User: The target is a bacterial nuclear transport factor 2 family protein.

Target sequence: MSTVENKKLIQDVFAAWARGDGAAFFNTLADDVRWTVIGSCPVSRTYTSRQQFLEGAAKPLSEKLAGPIQPTVRNVIAEGDSVVVQWDGRATTKAGKPYNNSYCWVMRLENGKVKEGTAYIDTELVSELWRS

Starting antibody Fv: VH: QVQLQQSDAELVKPGASVKISCKASGYTFTTFNMHWAKQKPEQGLEWIGYIDPNIGTTKYNEKFKGKATLTADKSSSTAYMQLNSLTSEDSAVYFCKRDGDDHWGQGTTLTVSS VL: DIQMTQSPASLSVSVGETVTITCRASENIDFYLAWYQQKQGKSPQLLVYAADKLADGVPSRFSGSGSGTQYSLKINSLQSEDFGSYYCQHYVNNVRTFGGGTRLEIK

A model of the two together, with the target as the first chain:
């Protein structure tokens, strides 16, 4: 797919997520995606499949939240096969406290699927969820 | 350009089954959930359920469990809704809708008549 | 299940008037609320999502507001193309529950 098509796909994925379809992002991941969460929080590592990422990061995080993260896209930059999204997430923990993180996701696409991704996030906010 | 093309109107007898199709084009079919809704004449919209076409999982409005079955065919980029044991209460326009922006099918009119 | 109660069921108004349509949810839906417009014989079109965010291409005379269980759609300076039906919809837990609708008719 072209750079413009990759950019549009990722924009559509975030629009769907913002309207309650968080599954769209996971369905954009290739089965063998390499997804890295930076830093040293409890979910920081490189996941080497979609299922590994879902079970090791996404599901444990979602279990600490009262509902899905509501994204707001700040900027989308695309070049070659890469799409970069700067975005903010709003959520509430099950205890009723805000969980408002900031993200920069760097993704490389192949045939309409994310093959590699790196999530730059505020890892301290994630670590606080595990300590509470 | 995203398009959802639904199958033609159906006229069927009570007790029969019908399968309505929704063919997707202009995007990667497996990325987004496909929803279905019912609208009777002069009445509001009712959500039926959705299917995740990538993995085949579904979620239904409890009112439509046993009435509707949602499936998807990745190779033809087509979502299907089967309606069983039809009665006059099932006469309606049925829409498919992709998650995201305004991506609705044109509607399929089902008339159940003896 | 969360029920949506939409009011009024119908309105008869003139071009240039300002209208407000309301939706009440049976429990907190935390801004997971959309508004749709449907013209006769057409599929619904999204106006507002997340309670107060306008969909692309929607005129600024439309606005959404509310929180918790109470939400409103406001149409300022109503235009002839605004007549039709309006639906609220919550999407908590990825369901899609519509309100009963409001028919907006020319006076």
């Amino acid at each position: 797919m072209s750079t413009v098509e990759n950019k549009k796909l990722i924009q559509d994925v975030f629009a769907a997520w913002a309207r309650g379809d968080g599954a769209a992002f996971f369905n954009t991941l290739a089965d063998d995606v390499r997804w890295t969460v930076i830093g040293s929080c409890p979910v920081s590592r490189t996941y080497t499949s979609r299922q590994q990422f879902l079970e090791g990061a996404a599901k444990p995080l979602s279990e600490k939240l009262a509902g899905p993260i509501q994204p707001t896209v700040r900027n989308v930059i695309a070049e070659g096969d890469s799409v970069v999204v700067q975005w903010d997430g709003r959520a509430t923990t099950k205890a009723g406290k805000p969980y408002n993180n900031s993200y920069c996701w760097v993704m490389r696409l192949e045939n309409g699927k994310v093959k590699e991704g790196t999530a730059y996030i505020d890892t301290e906010l994630v670590s606080e969820l595990w300590r509470s | 350009q995203v398009q959802l093309q639904q199958s033609d109107a159906e006229l069927v007898k009570p007790g029969a089954s019908v399968k309505i199709s929704c063919k997707a084009s202009g995007y990667t079919f497996t990325t987004f959930n496909m929803h279905w809704a019912k609208q009777k004449p002069e009445q509001g919209l009712e959500w039926i359920g959705y299917i995740d076409p990538n993995i085949g999982t579904t979620k239904y409005n409890e009112k439509f469990k046993g009435k509707a079955t949602l499936t998807a065919d990745k190779s033809s980029s087509t979502a299907y809704m089967q309606l069983n044991s039809l009665t006059s209460e099932d006469s309606a326009v049925y829409f498919c809708k992709r998650d995201g922006d305004d991506h609705w099918g044109q509607g399929t009119t089902l008339t159940v008549s003896s | 299940d969360i029920q949506m109660t939409q009011s009024p069921a119908s309105l008869s108004v003139s071009v240039g008037e300002t209208v407000t349509i309301t939706c009440r949810a049976s429990e907190n839906i935390d801004f997971y609320l959309a508004w749709y417009q449907q013209k006769q014989g057409k599929s619904p079109q999204l106006l507002v999502y997340a309670a107060d965010k306008l969909a692309d291409g929607v005129p600024s005379r439309f606005s959404g507001s509310g929180s918790g269980t109470q939400y409103s759609l406001k149409i300022n300076s109503l235009q002839s193309e605004d007549f039709g039906s309006y639906y609220c919809q919550h999407y908590v837990n990825n369901v899609r529950t519509f309100g009963g609708g409001t028919r907006l008719e020319i006076k």

Advisor: Every structure and effect on binding here comes from computation, not experiment.

User: With each chain numbered sequentially, the first design combines heavy-chain (HC) T31I and F32I with light-chain (LC) V92F. HC Thr31 grazes the target around Leu9 and Thr28, HC Phe32 rests on target Asp12, Val13, Ala16 and Ala24, and LC Val92 has no steady contact. I can only afford designs that improve binding. Does this qualify?

Advisor: It qualifies; predicted binding goes up, making this the running best. HC Ile31 meets target Leu9, HC Ile32 keeps Asp12 and Ala16, and LC Phe92 brushes Ala66. Nonpolar contact may help, but no single mutation can take the credit.

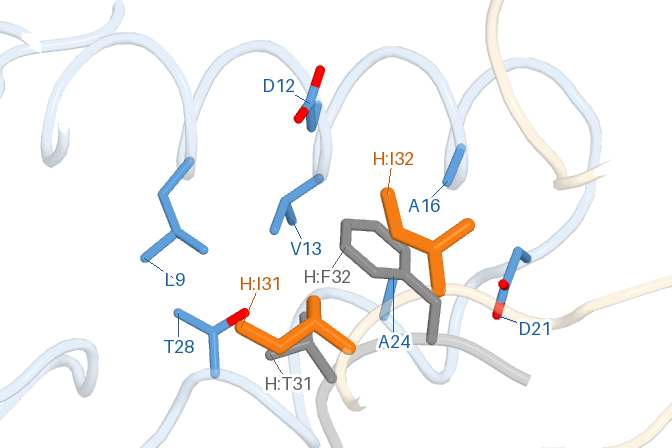
HC T31I and F32I near target Leu9, Asp12 and Ala16, with old side chains gray, new ones orange and target residues blue. In every panel, a dashed line is a polar contact in that particular model; a bond that most other predictions lack is treated as absent in the text.

User: LC Tyr91, in CDR-L3, lies against target Arg19. Is Y91I likely to make the binder stickier?

Advisor: No, likely less sticky, so Tyr91 stays. Isoleucine still reaches Arg19, while neighboring LC contacts shift. A flat aromatic ring probably suits the arginine better than a short, branched side chain.

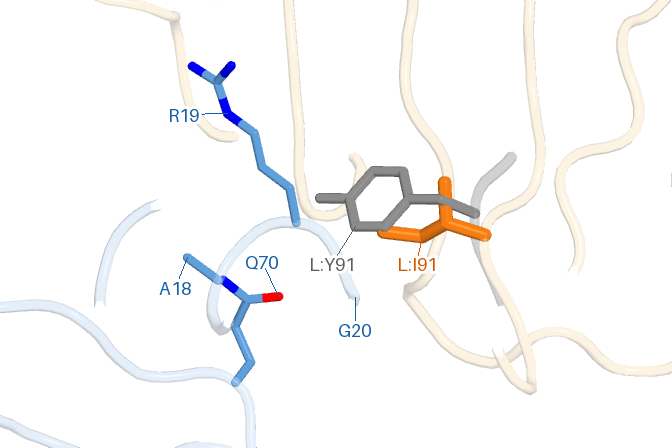
LC Y91I beside target Ala18, Arg19 and Gly20.

User: Consider reverting HC Ile31, which touches target Leu9, with I31T. Does that raise, lower or preserve binding?

Advisor: It is predicted to preserve it, and the running best keeps Ile31. Threonine settles against target Thr28 instead. This suggests that the earlier gain owes little to HC position 31.

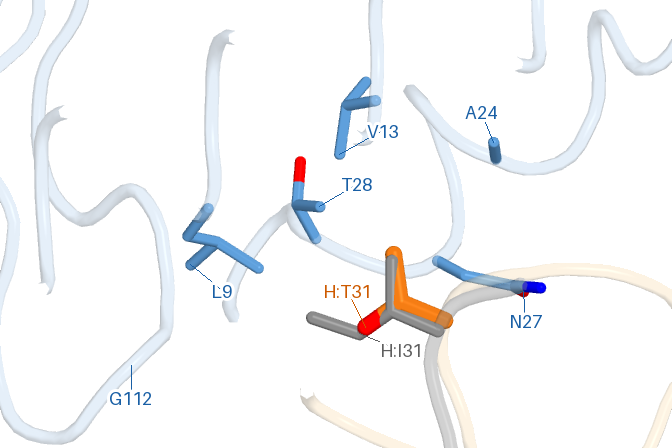
HC I31T near target Leu9, Asn27 and Thr28.

User: LC Phe31, in CDR-L1, leans on target Arg90. Predict the consequence of F31I for target engagement.

Advisor: Probably no change, so Phe31 remains. Isoleucine also contacts Arg90. Salt bridges form from LC Asp30 to target Arg90 and HC Asp101 to target Arg19, while LC Arg96 loses a hydrogen bond to the Arg19 backbone. The ring seems dispensable here.

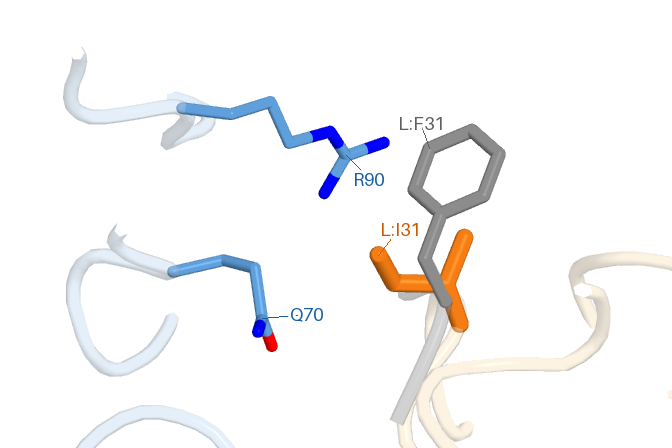
LC F31I beside target Gln70 and Arg90.

User: HC Asp52 hydrogen-bonds to target Asn27, the HC Gly100 backbone bonds to target Arg19, and LC Tyr91 lies against that arginine. Does HC D52Y and G100N with LC Y91I make a better binder than the running best?

Advisor: No, a far poorer one by prediction, and it is dropped. No reliable bound arrangement emerges, so contacts cannot explain the loss. Y91I is unfavorable alone, and the HC mutations may add crowding.

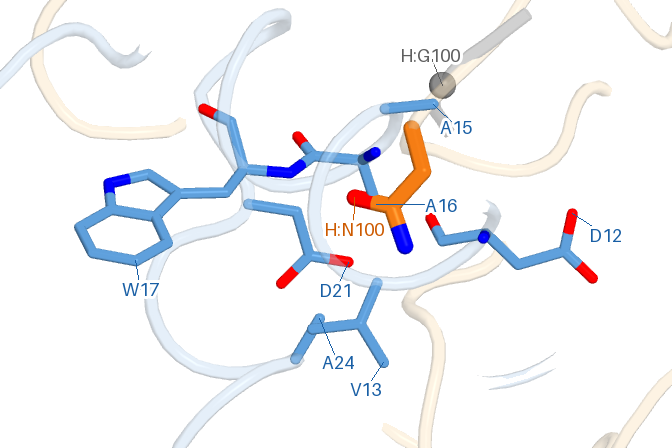
HC G100N laid onto the earlier design's pose, near target Ala15, Ala16 and Asp21.

User: HC Asp99, in CDR-H3, touches target Ala16 and Asp21, despite sharing the latter's charge. Does D99E earn a place in my budget?

Advisor: It doesn't; predicted binding falls sharply. Glutamate contacts target Gly20 and Asp21, but HC Asn33 loses a hydrogen bond to Asp21, HC Ile31 leaves Leu9, and HC Ile32 leaves Asp12. With charge unchanged, the extra length probably displaces CDR-H1.

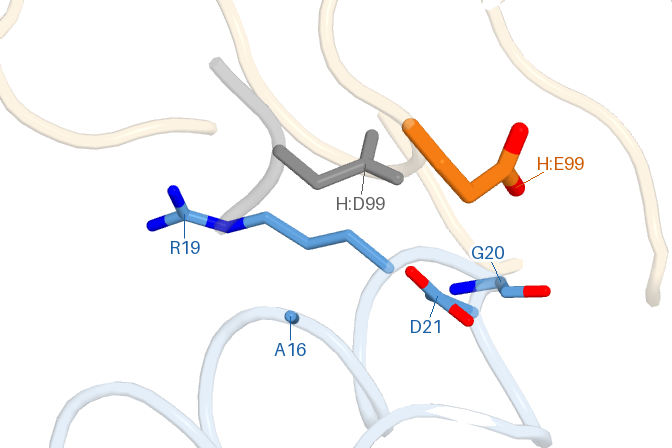
HC D99E beside target Ala16, Gly20 and Asp21.

User: HC Asp52 bonds to target Asn27, while LC Tyr49, in the framework, and LC Tyr91 both contact target Arg19. Is HC D52E with LC Y49H and Y91K likely to be stickier?

Advisor: No, likely much less sticky, and the running best stands. The modelled complex is too uncertain to read. Replacing both tyrosines and putting a positive lysine near Arg19 could be costly, but the mutations cannot be separated.

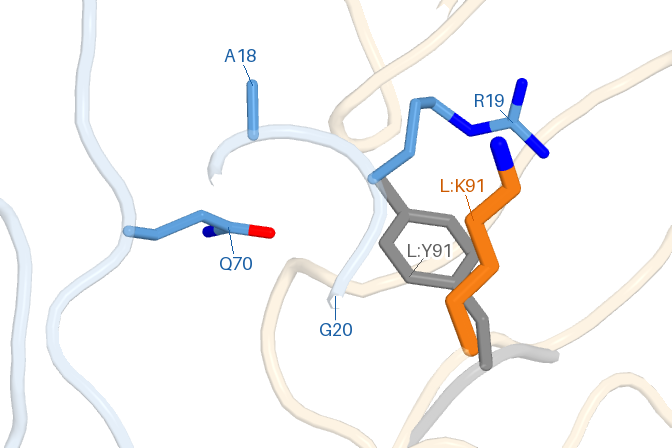
LC Y91K laid onto the earlier design's pose, near target Ala18, Arg19 and Gly20.

User: Consider HC T28F and K97E with LC Y91L. HC Thr28 skims target Leu9, HC Lys97 sits near the similarly charged target Arg19, and LC Tyr91 touches that arginine. Which way does binding go?

Advisor: Far down, in the prediction, so none is kept. There is no dependable placement to inspect. Any relief of repulsion by K97E is apparently not enough, and losing the LC Tyr91 ring may again contribute.

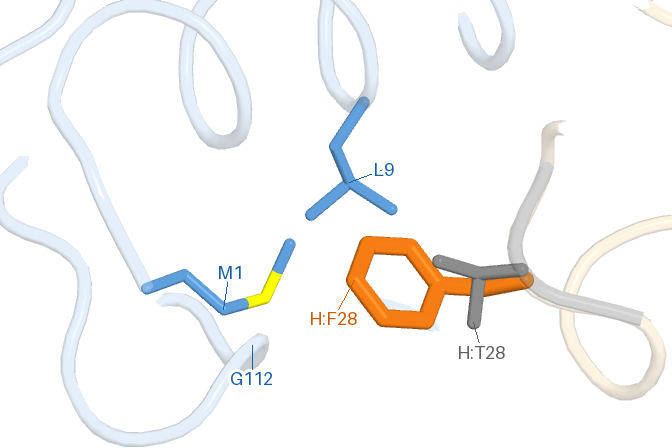
HC T28F laid onto the earlier design's pose, near target Met1 and Leu9.

User: LC Tyr32, in CDR-L1, contacts target Pro68 and Gln70 and hydrogen-bonds to the Pro68 backbone. What does Y32R do to engagement?

Advisor: Probably strengthens it, giving a new running best. Arginine keeps both interactions with Pro68, and LC Phe31 takes over Gln70, though HC Ile31 leaves target Leu9. A flexible, charged donor may suit this loop's backbone better, but the contacts alone don't explain the gain.

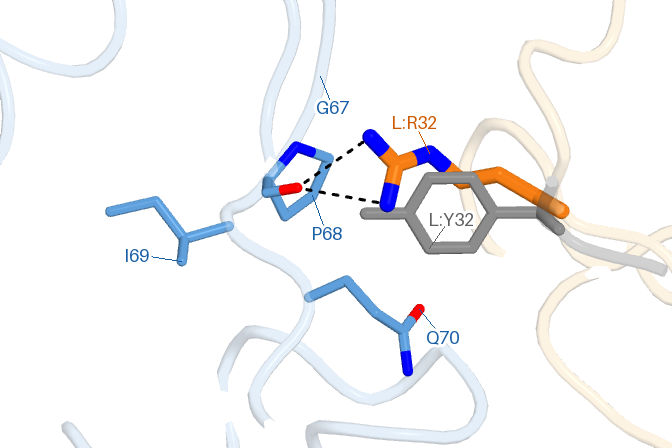
LC Y32R beside target Gly67, Pro68 and Gln70.

User: HC Ile32 touches target Asp12 and Ala16. HC Asp101 forms a salt bridge with target Arg19 but sits near Asp12, and LC Ala55 has no steady contact. Does HC I32Y and D101S with LC A55E beat the running best?

Advisor: Yes, it is the better predicted binder, and all three carry forward. HC Tyr32 covers target Val13, Ala16 and Ala24, HC Ser101 only grazes Arg19, and LC Glu55 supplies the salt bridge. HC Arg98 loses its own bridge to target Asp12. Covering the nonpolar patch and moving negative charge away from Asp12 may both help, though neither is isolated.

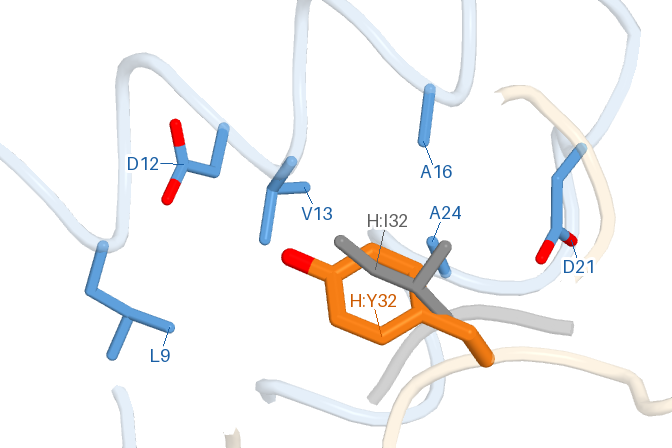
HC I32Y near target Val13, Ala16 and Ala24.

User: LC Arg96, in CDR-L3, hydrogen-bonds to the backbone of target Gly20. Does R96S qualify as an improvement?

Advisor: It doesn't; predicted binding goes down, so Arg96 stays. Serine makes no lasting contact, probably because it is too short to reach that backbone.

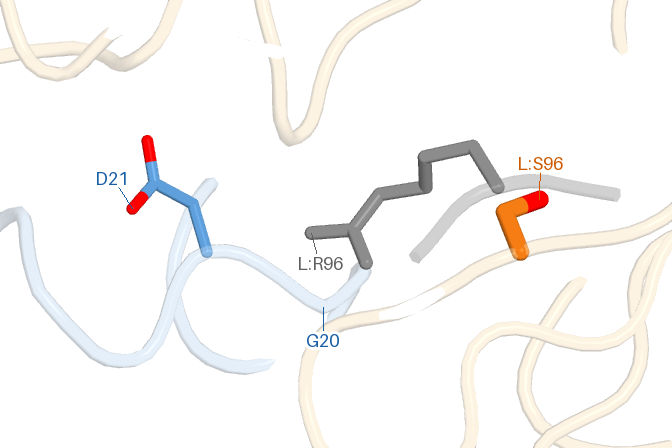
LC R96S near target Gly20 and Asp21.

User: HC Asn33, in CDR-H1, makes a backbone hydrogen bond to target Asp21. Is N33E likely to make the binder stickier?

Advisor: Yes, likely stickier, and it joins the running best. Glutamate retains the backbone bond and adds contact with target Asp21 and Ala23. The closer fit may outweigh the repulsion expected between neighboring acids.

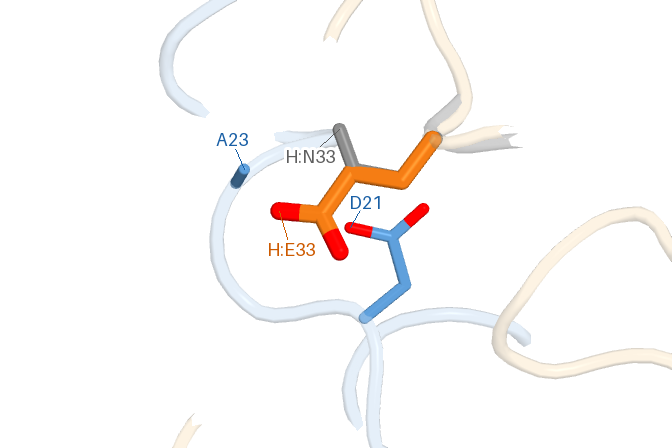
HC N33E beside target Asp21 and Ala23.

User: Consider HC T30I, Y32R and G100F. Thr30 brushes target Asn27, Tyr32 covers target Val13, Ala16 and Ala24, and Gly100 lies lightly against the target around Ala16 and Arg19. Is binding raised, lowered or preserved?

Advisor: It is predicted to drop steeply, and the design is set aside. No trustworthy complex emerges. Charge on a nonpolar patch, or a ring where only glycine may fit, could each be responsible.

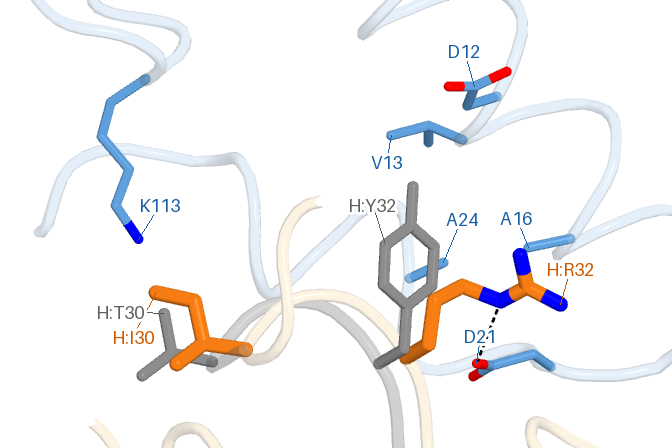
HC Y32R and T30I with target Val13, Ala16 and Ala24.

User: HC Asp99 still sits against target Asp21. Predict how D99R affects engagement.

Advisor: Probably much weaker engagement, so Asp99 stays. Arginine touches target Gly20 and Asp21 and bonds to the Gly20 backbone, but forms no salt bridge. LC Arg96 loses its bond to that backbone, and LC Tyr49 its bond to target Arg19. Since glutamate also fares badly, length seems to matter more than charge.

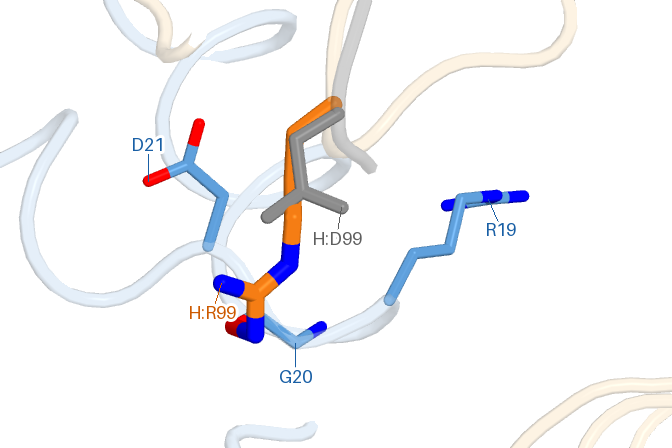
HC D99R beside target Arg19, Gly20 and Asp21.

User: HC Asp52, in CDR-H2, hydrogen-bonds to target Asn27. Does D52Y alone make a better binder than the running best?

Advisor: No, it is predicted to be far poorer and is discarded. Tyrosine bonds to Asn27 and rests against it, but HC Asn54 loses its bond there, and HC Glu33 loses its close fit with target Asp21 and Ala23. The ring probably crowds its neighbors.

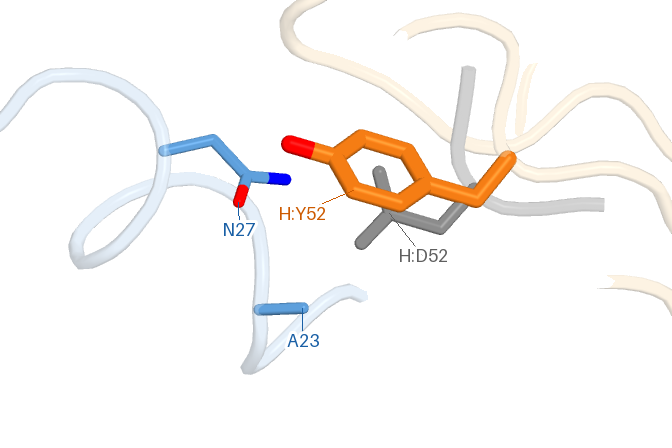
HC D52Y beside target Ala23 and Asn27.

User: HC Asp52 and Asn54 both hydrogen-bond to target Asn27. LC Tyr91 bonds to the target Ala18 backbone and touches Arg19 and Gly20. Is HC D52S and N54Y with LC Y91M worth my budget?

Advisor: It isn't; predicted binding goes down, leaving the running best unchanged. HC Tyr54 bonds to target Asp31 and touches Arg50, but HC Ser52 only skims Asn27, and LC Met91 only skims Arg19 and Gly20. HC Glu33 again loses its close fit. The new contacts apparently fail to repay these combined losses.

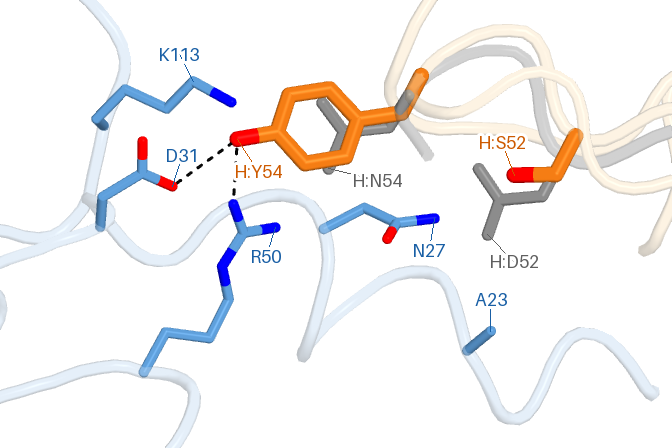
HC N54Y and D52S near target Asn27, Asp31 and Arg50.

User: Which design is best overall?

Advisor: The one carrying HC T31I, F32Y, N33E and D101S with LC Y32R, A55E and V92F. It is predicted to bind far better than the starting design, with a confidently modelled interface.

Final sequence: VH: QVQLQQSDAELVKPGASVKISCKASGYTFTIYEMHWAKQKPEQGLEWIGYIDPNIGTTKYNEKFKGKATLTADKSSSTAYMQLNSLTSEDSAVYFCKRDGSDHWGQGTTLTVSS VL: DIQMTQSPASLSVSVGETVTITCRASENIDFRLAWYQQKQGKSPQLLVYAADKLEDGVPSRFSGSGSGTQYSLKINSLQSEDFGSYYCQHYFNNVRTFGGGTRLEIK

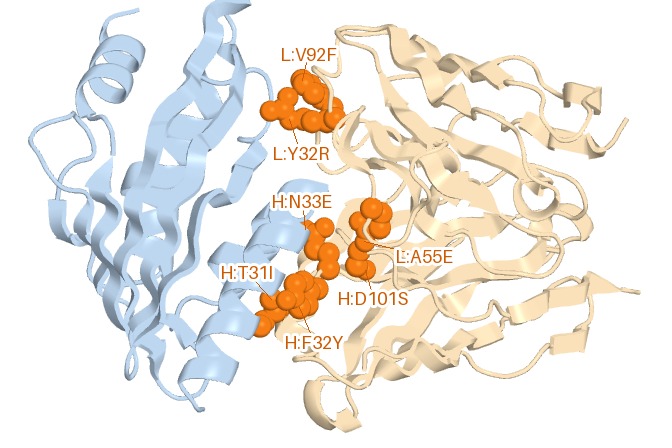
The whole final complex, with the target pale blue, the binder pale orange and side chains that differ from the start as orange spheres.

User: What does this target want from a binder?

Advisor: The predictions favor a close fit around target Arg19, Gly20 and Asp21. Arg19 is met by aromatic LC Tyr49 and Tyr91 and acidic LC Glu55, and the Gly20 backbone by a long donor, LC Arg96. Beside Asp21, they favor glutamate at HC 33 and short aspartate at HC 99, despite the like charges.

Around that center, the best design places HC Tyr32 over nonpolar target Val13, Ala16 and Ala24, compact polar HC Asp52 and Asn54 at Asn27, LC Arg32 at the Pro68 backbone, and LC Phe92 against Ala66 and Gly67. HC 31 accepts threonine or isoleucine, and LC 31 phenylalanine or isoleucine.

The predictions argue against lengthening HC Asp99, putting a bulky ring at HC 52, shortening LC Arg96 or removing the LC Tyr91 ring. Enlarging HC Gly100 is also suspect, although it appears only alongside other mutations.